# Tuning a minibinder against a MarR family regulator

The target was a MarR family winged helix-turn-helix transcriptional regulator from Carnobacterium: MSDSNWKELGENIALLHSFSRKVLAQHYLLTITTNELDILTWIFFAKGKETPIKISQDLKLKKESVSRTLKSLIEKGLVKKELNNLDERSYYLAITEKGIATLEENYIYLMKPYYYLKRSMGDDYDLFIKQVAEADKSLTHFNNGGTSE

The starting design was a 94-residue minibinder: GEDRELKKEMKRLFDKIMKLLKRMADGTANSSDKDEFKDLEKKKKKIIPTDDLFDQWFFIQFILLRIENTGKDNDKEEAKRLLERAKKYKKKLQ

Modelled complex:
């Protein structure tokens, strides 16, 4: 009984690692890191209203990681600083046209394996994604000390 | 067959997107264009591209996203940039 549970969990871990490798297989074609892509995407949707502090809070990323990533994005010309007229001594972040083009180029490689899965799995694809989302939400609660809600 | 019909539908969507962008860039977009945008989004959601058509489908996805953002601010200059990008992409296809 406990031996069979150990083997099953070990097989599930190996399966999830294999799945991860397969969906990430085209990441060598990315021109920026996934952290850069995530932050760039967030700034794109924020339409010039994001600050480094809000990004850290909204994406639940450490401030040091956000600062390092933003510095890289600015150096690459993908993000620029805009003056914050509201009392903050900080700045708002805006995506540049080069940043938007970079976003488009990189997302095609991230989305291709998932569109292949959508075609091959048919109706089961939406259920799969829903269950992954529920599992991800549960792990947030686990990481936060296991409080249910 | 199926690719041919999908290609025709995507071309139809692209042509409508071009017309919408022209009206946005000229400042002549009106309230009926908001309804047309919603129709374009609805039709786009029904398309599941084959591997050969994925890049074209992705372009349609991304340009519609940018149109939505541009329309919220009535940004004619961004609409002009979007129109030029769409023209360049159409030339690339043939």
């Amino acid at each position: 009984m406990s031996d069979s549970n150990w083997k099953e969990l070990g097989e599930n871990i190996a399966l999830l690692h294999s799945f991860s490798r397969k969906v990430l297989a085209q990441h060598y074609l990315l021109t920026i890191t996934t952290n850069e892509l995530d932050i760039l995407t967030w700034i794109f949707f924020a339409k010039g209203k994001e600050t480094p502090i809000k990004i850290s809070q909204d994406l639940k990323l450490k401030k040091e990681s956000v600062s390092r990533t933003l510095k890289s994005l600015i150096e690459k010309g993908l993000v620029k600083k805009e003056l914050n007229n509201l009392d903050e001594r900080s700045y708002y972040l805006a995506i540049t046209e080069k940043g938007i083009a970079t976003l488009e180029e990189n997302y095609i490689y991230l989305m291709k394996p998932y569109y292949y899965l959508k075609r091959s799995m048919g109706d089961d694809y939406d259920l799969f994604i829903k269950q992954v989302a529920e599992a991800d939400k549960s792990l947030t609660h686990f990481n936060n000390g296991g409080t249910s809600e | 067959g199926e690719d041919r019909e999908l290609k025709k539908e995507m071309k139809r969507l692209f042509d409508k997107i071009m017309k919408l962008l022209k009206r946005m860039a000229d400042g002549t977009a009106n309230s009926s264009d908001k309804d047309e945008f919603k129709d374009l989004e609805k039709k786009k959601k029904k398309i599941i591209p084959t591997d050969d058509l994925f890049d074209q489908w992705f372009f349609i996805q991304f340009i519609l996203l940018r149109i939505e953002n541009t329309g919220k601010d009535n940004d004619k200059e961004e609409a002009k940039r979007l129109l030029e990008r769409a023209k360049k992409y159409k030339k690339k296809l043939q």

The site was a largely helical surface of the target, mixing nonpolar and aromatic side chains (Phe44, Phe45, Ile100, Tyr107, Ile108, Met111, Tyr115, Tyr116) with acidic ones (Glu97, Glu104, Glu105) and basic ones (Lys47, Lys112, Lys118, Arg119).

All structures and outcomes here were computed, and none was measured. Each variant carried swaps in the binder and was compared with the baseline, the best design up to that point. The first baseline was the starting design, which could not be placed on the target with confidence.

## 1. Trp57→Ser/Arg66→Lys/Glu78→Val

Here Trp57→Ser/Arg66→Lys/Glu78→Val lowered predicted binding. Helix 3 lost a large aromatic ring and exchanged one positive side chain for another, while helix 4 lost a negative charge. Neither design docked reliably, so contacts could not explain the drop.

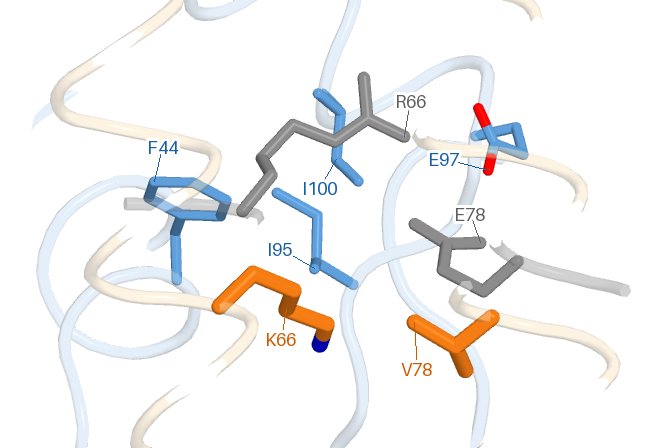
Arg66→Lys and Glu78→Val with target Phe44, Ile95, Glu97 and Ile100; close-ups show old side chains gray, new ones orange and target residues blue. The close-ups each come from a single predicted structure, whose polar contacts are dashed; the discussion ignores those that don't recur across predictions.

## 2. Pro49→Gln

What Pro49→Gln did to modelled binding was reduce it. Proline restricts the backbone, so glutamine may have loosened the loop before helix 3, but there was no dependable pose to check this against.

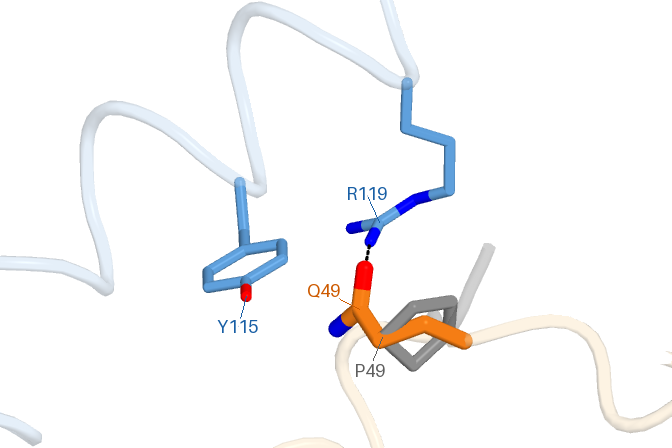
Pro49→Gln with target Tyr115 and Arg119.

## 3. Phe58→Val/Arg66→Ala

The Phe58→Val/Arg66→Ala pair seemed to hurt predicted binding. Both swaps shortened side chains on helix 3, removing an aromatic ring and a positive charge. Placement remained uncertain, and the two effects could not be separated.

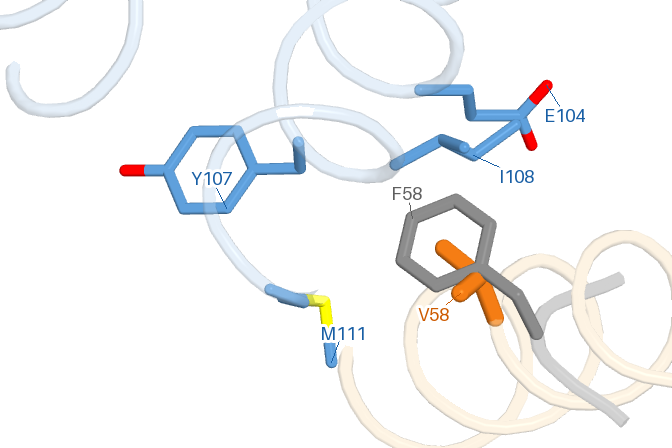
Phe58→Val with target Glu104, Tyr107, Ile108 and Met111.

## 4. Ile48→Glu

In the Ile48→Glu variant, the modelled interaction was roughly preserved. This loop position went from nonpolar to acidic, and the glutamate only grazed target Tyr115. So light a contact apparently added little, and the baseline kept isoleucine.

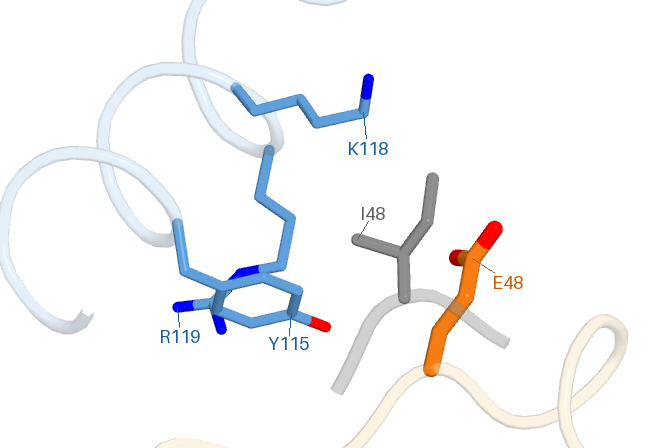
Ile48→Glu with target Tyr115, Lys118 and Arg119.

## 5. Arg85→Phe

Applied to this binder, Arg85→Phe was predicted to be detrimental. A flexible, charged side chain on helix 4 became a ring unable to form conventional hydrogen bonds. No trustworthy complex showed whether that mattered.

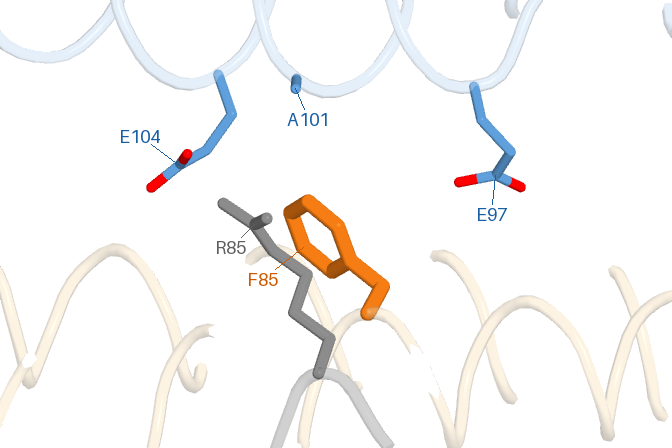
Arg85→Phe with target Glu97, Ala101 and Glu104.

## 6. Asp55→Val/Leu65→Trp

Computed binding for Asp55→Val/Leu65→Trp came out below the baseline. Helix 3 lost a charge and gained bulk. Added nonpolar surface generally pays only where it fits, and with the pose unresolved, that fit could not be judged.

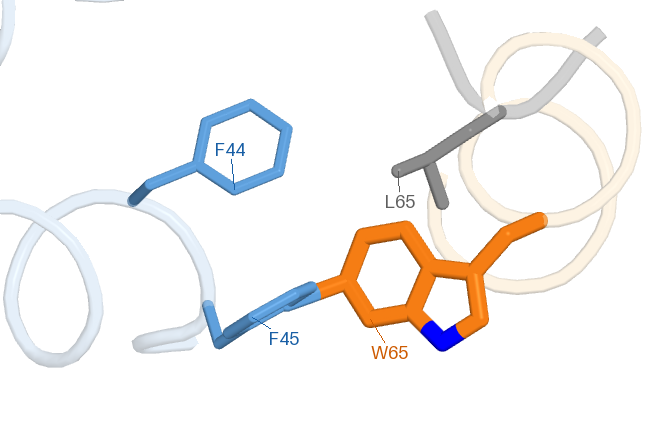
Leu65→Trp with target Phe44 and Phe45.

## 7. Arg85→Trp

Here Arg85→Trp lowered predicted binding. Unlike phenylalanine, tryptophan can donate a hydrogen bond, though from a much bulkier ring. The model again offered no firm contacts to interpret.

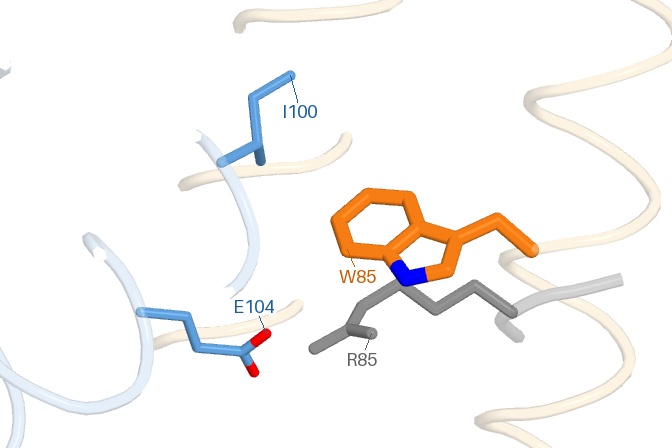
Arg85→Trp with target Ile100 and Glu104.

## 8. Arg66→Tyr/Arg85→Thr

The effect of Arg66→Tyr/Arg85→Thr was to reduce modelled binding. Helices 3 and 4 each gave up a positive charge for a neutral, hydroxyl-bearing side chain. With docking still doubtful, the cause stayed open.

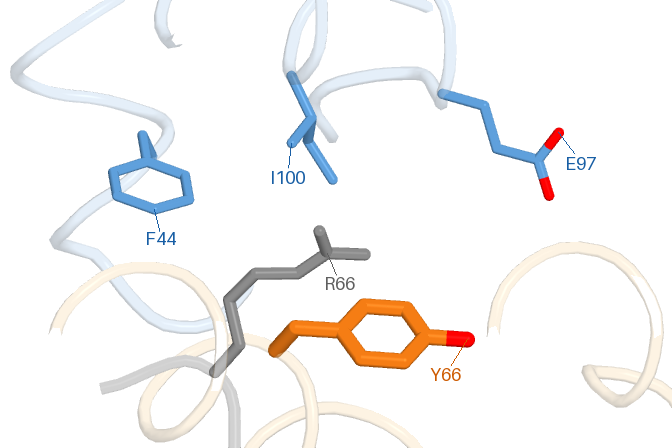
Arg66→Tyr with target Phe44, Glu97 and Ile100.

## 9. Asp55→Glu

The Asp55→Glu swap seemed to do essentially nothing to predicted binding. It kept the negative charge on helix 3 and added one methylene of reach. The glutamate found no consistent partner on the target, and the baseline kept aspartate.

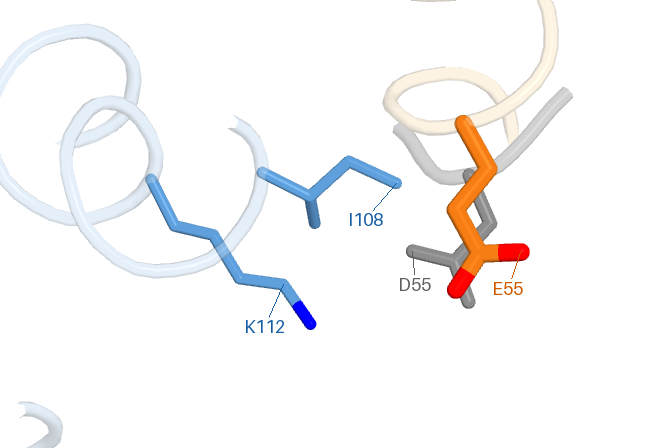
Asp55→Glu with target Ile108 and Lys112.

## 10. Phe58→Lys/Asp73→Tyr/Glu78→His

In the Phe58→Lys/Asp73→Tyr/Glu78→His variant, the modelled interaction was weakened. A charge replaced a ring on helix 3, and rings replaced acids in the following loop and helix 4. The ambiguous pose left no way to apportion the loss.

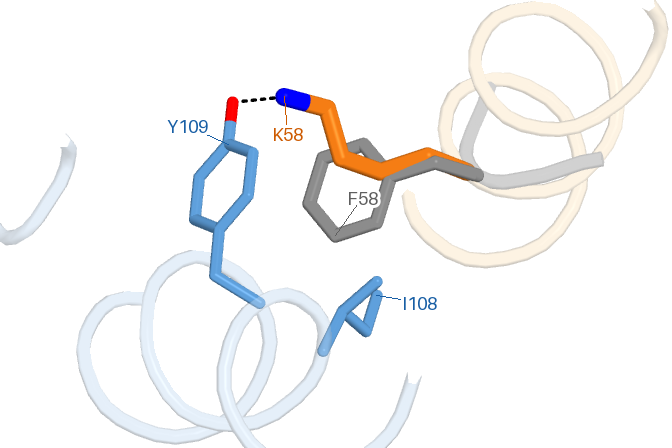
Phe58→Lys with target Ile108 and Tyr109, the old binder laid onto the new pose.

## 11. Thr50→Gln

Thr50→Gln was predicted to be detrimental to binding. Threonine just ahead of a helix often caps its first turn, a job glutamine does poorly. Without a settled complex, this remained only a possible explanation.

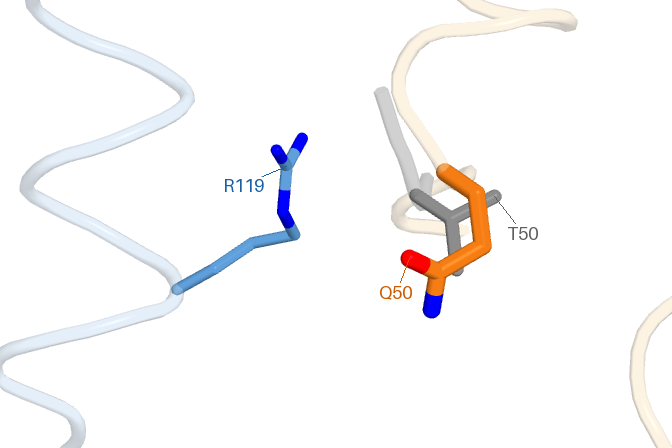
Thr50→Gln with target Arg119.

## 12. Arg85→Gln

With Arg85→Gln, computed binding fell short of the baseline. Glutamine kept hydrogen-bonding ability on helix 4 but dropped the charge. It was disfavored like phenylalanine and tryptophan before it, again with no reliable contacts to say why.

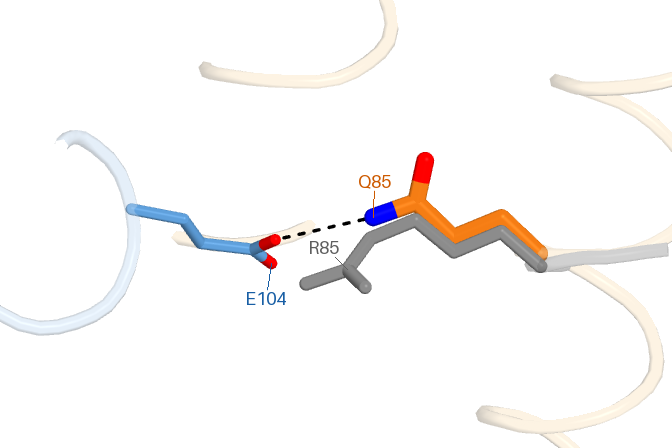
Arg85→Gln with target Glu104.

## 13. Gln61→Arg

Here Gln61→Arg lowered predicted binding. A neutral amide on helix 3 became a longer, positive side chain. The binder still lacked a convincing placement, so the result went unexplained and the starting design remained the baseline.

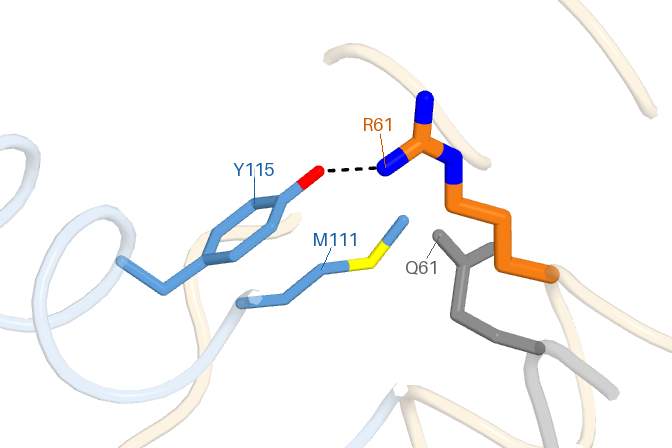
Gln61→Arg with target Met111 and Tyr115.

## 14. Lys44→Ala/Asp51→Glu/Phe54→Tyr

What Lys44→Ala/Asp51→Glu/Phe54→Tyr did to modelled binding was improve it greatly, and this variant became the baseline. The binder now took up a defined position. On helix 3, Tyr54 lay against target Ile108, Lys112 and Tyr115 and hydrogen-bonded to the backbone of the first two. The backbone of binder Glu51 hydrogen-bonded to target Tyr115, while Ala44, on helix 2, made no lasting contact.

Tyrosine differs from phenylalanine by one hydroxyl, so it can keep the ring's packing while adding a directional bond that may fix the pose. That made Tyr54 an appealing explanation, but the three swaps came together and none could claim the gain alone.

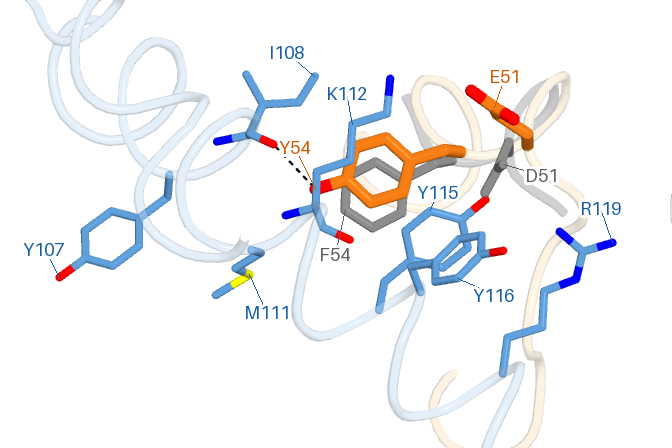
Phe54→Tyr and Asp51→Glu with target Tyr107, Ile108, Met111, Lys112, Tyr115, Tyr116 and Arg119.

## 15. Tyr54→Ile/Phe58→His/Asn69→Glu

The Tyr54→Ile/Phe58→His/Asn69→Glu combination seemed to hurt predicted binding badly, and it was dropped. All three swaps lay on helix 3. Ile54 still rested against target Ile108, Lys112 and Tyr115 but, lacking a hydroxyl, lost the bonds to the target backbone.

Binder Phe58 had nestled among target Glu104, Tyr107, Ile108 and Met111. The smaller, more polar histidine kept the packing with Tyr107 and Ile108 and hydrogen-bonded to Tyr115 and the Glu104 backbone, but no longer reached Met111. Binder Asn69 had sat against target Phe44 and Lys47, whereas glutamate merely brushed Lys47.

Elsewhere, binder Glu51 lost its backbone bond to target Tyr115, and Trp57 came to rest on that ring. Binder Asp55 gained a salt bridge to target Lys112, and the Ile48 backbone bonded to target Arg119. These new contacts apparently could not make up for the lost anchoring and nonpolar fit, though no single swap could be blamed.

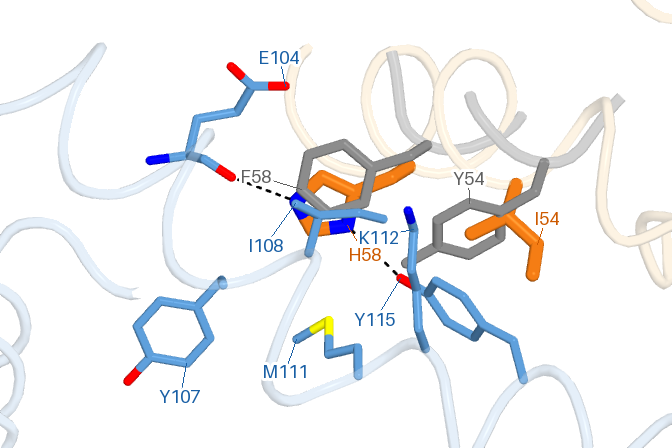
Phe58→His and Tyr54→Ile with target Glu104, Tyr107, Ile108, Met111, Lys112 and Tyr115.

## 16. Glu78→Asn

In the Glu78→Asn variant, the modelled interaction was about preserved. Binder Glu78, on helix 4, had sat near the like charge of target Glu97. Asparagine removed that pairing but made no regular contact of its own. The repulsion had probably cost little, perhaps because water screened it, and the baseline kept glutamate.

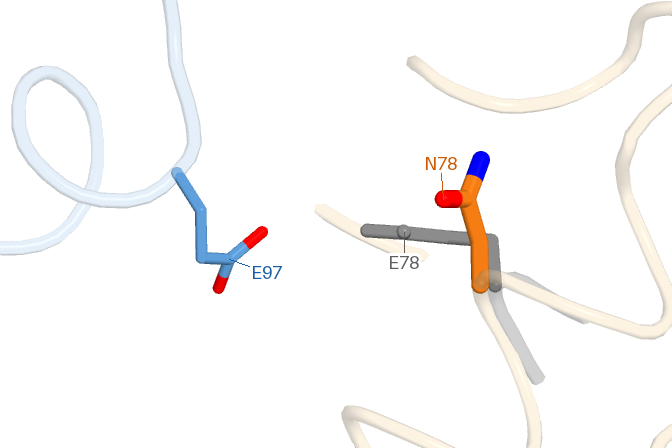
Glu78→Asn with target Glu97.

## 17. Arg85→His

Applied to this baseline, Arg85→His was predicted to be beneficial, and it was carried forward. On helix 4, arginine's salt bridge to target Glu104 gave way to a hydrogen bond from histidine. Binder Trp57 also gained packing against target Tyr115, and Phe59 against target Glu104.

Giving up a salt bridge would not itself explain a gain, so the shorter side chain may have let helix 3 settle closer. The earlier swaps at position 85 had been made in a binder without a defined pose, so they could not show that histidine was uniquely suitable.

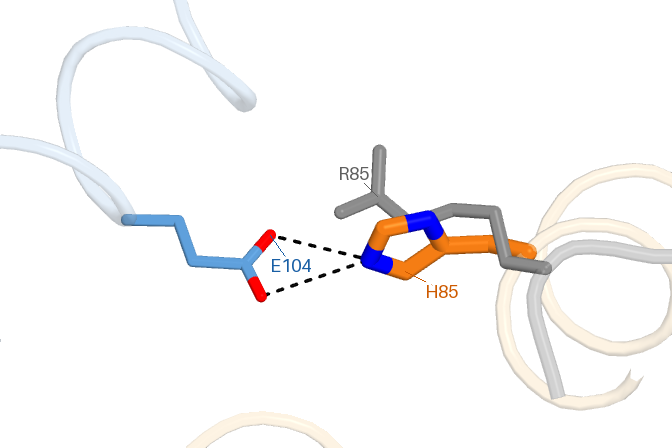
Arg85→His with target Glu104.

## 18. Phe59→Arg/Glu68→Asp

Computed binding for Phe59→Arg/Glu68→Asp came out above the baseline, and both helix 3 swaps were kept. Binder Phe59 had simply leaned on target Glu104. Arginine retained that packing and added salt bridges to target Glu104 and Glu105, a natural match for an acidic patch. Binder Asp68 just skimmed target Lys47, where Glu68 had made no persistent contact.

Binder Tyr89 also gained a hydrogen bond to target Glu104, while Ile48 lost its packing with target Lys118 and Glu51 its backbone bond to target Tyr115. The salt bridges were the likeliest source of the gain, although Arg59 was never tested alone.

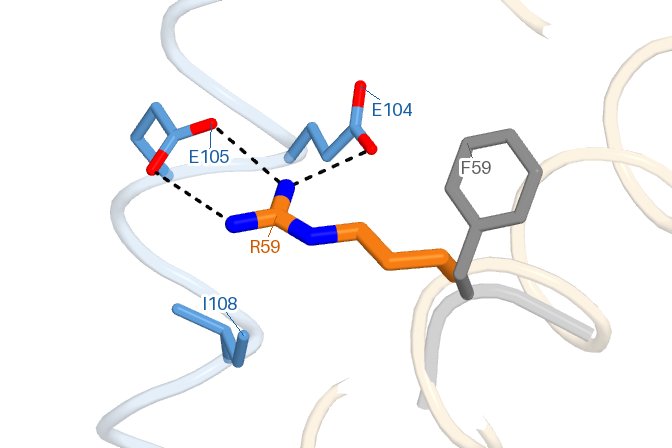
Phe59→Arg with target Glu104, Glu105 and Ile108.

## The final design

The best design overall carried Lys44→Ala/Asp51→Glu/Phe54→Tyr/Phe59→Arg/Glu68→Asp/Arg85→His. It was predicted to bind far better than the start, with a confidently modelled interface.

Its sequence was: GEDRELKKEMKRLFDKIMKLLKRMADGTANSSDKDEFKDLEKKAKKIIPTEDLYDQWFRIQFILLRIDNTGKDNDKEEAKRLLEHAKKYKKKLQ

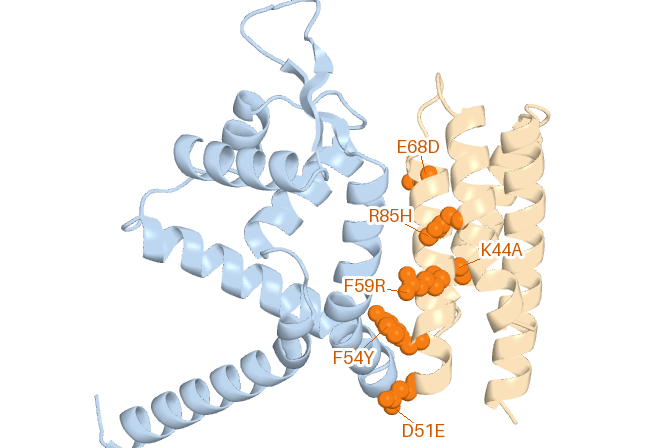
The whole final complex, with the target pale blue, the binder pale orange and side chains that differ from the start as orange spheres.

## What this target wants from a binder

The predictions favored aromatic side chains at the center of the interface, along helix 3. Binder Tyr54 combined packing with hydrogen bonds to the backbone of target Ile108 and Lys112. Phe58 covered the patch around target Tyr107, Ile108 and Met111, Trp57 met target Tyr115, and Phe62 met target Ile100 and Glu104.

Facing the target's acids, they favored positive charges and hydrogen-bond donors. Binder Arg59 paired with target Glu104 and Glu105, Arg66 and Arg81 paired with target Glu97, and His85 and Tyr89 bonded to target Glu104.

The edges combined packing with backbone bonds. At one end, the backbone of binder Pro49 and Thr50 held target Tyr115, Ile48 and Pro49 met target Arg119, and Glu51 bonded to target Tyr116. At the other, binder Leu65 rested on target Phe44 and Phe45, while Asn69 bonded to the Phe44 backbone. Many of these roles were read from the final model and never tested singly.

The predictions argued against giving up the aromatics at binder positions 54 and 58, or the arginine at 66, although those losses always came with other swaps. They also gave no reward for a grazing contact, or for removing a nearby like charge with nothing in its place.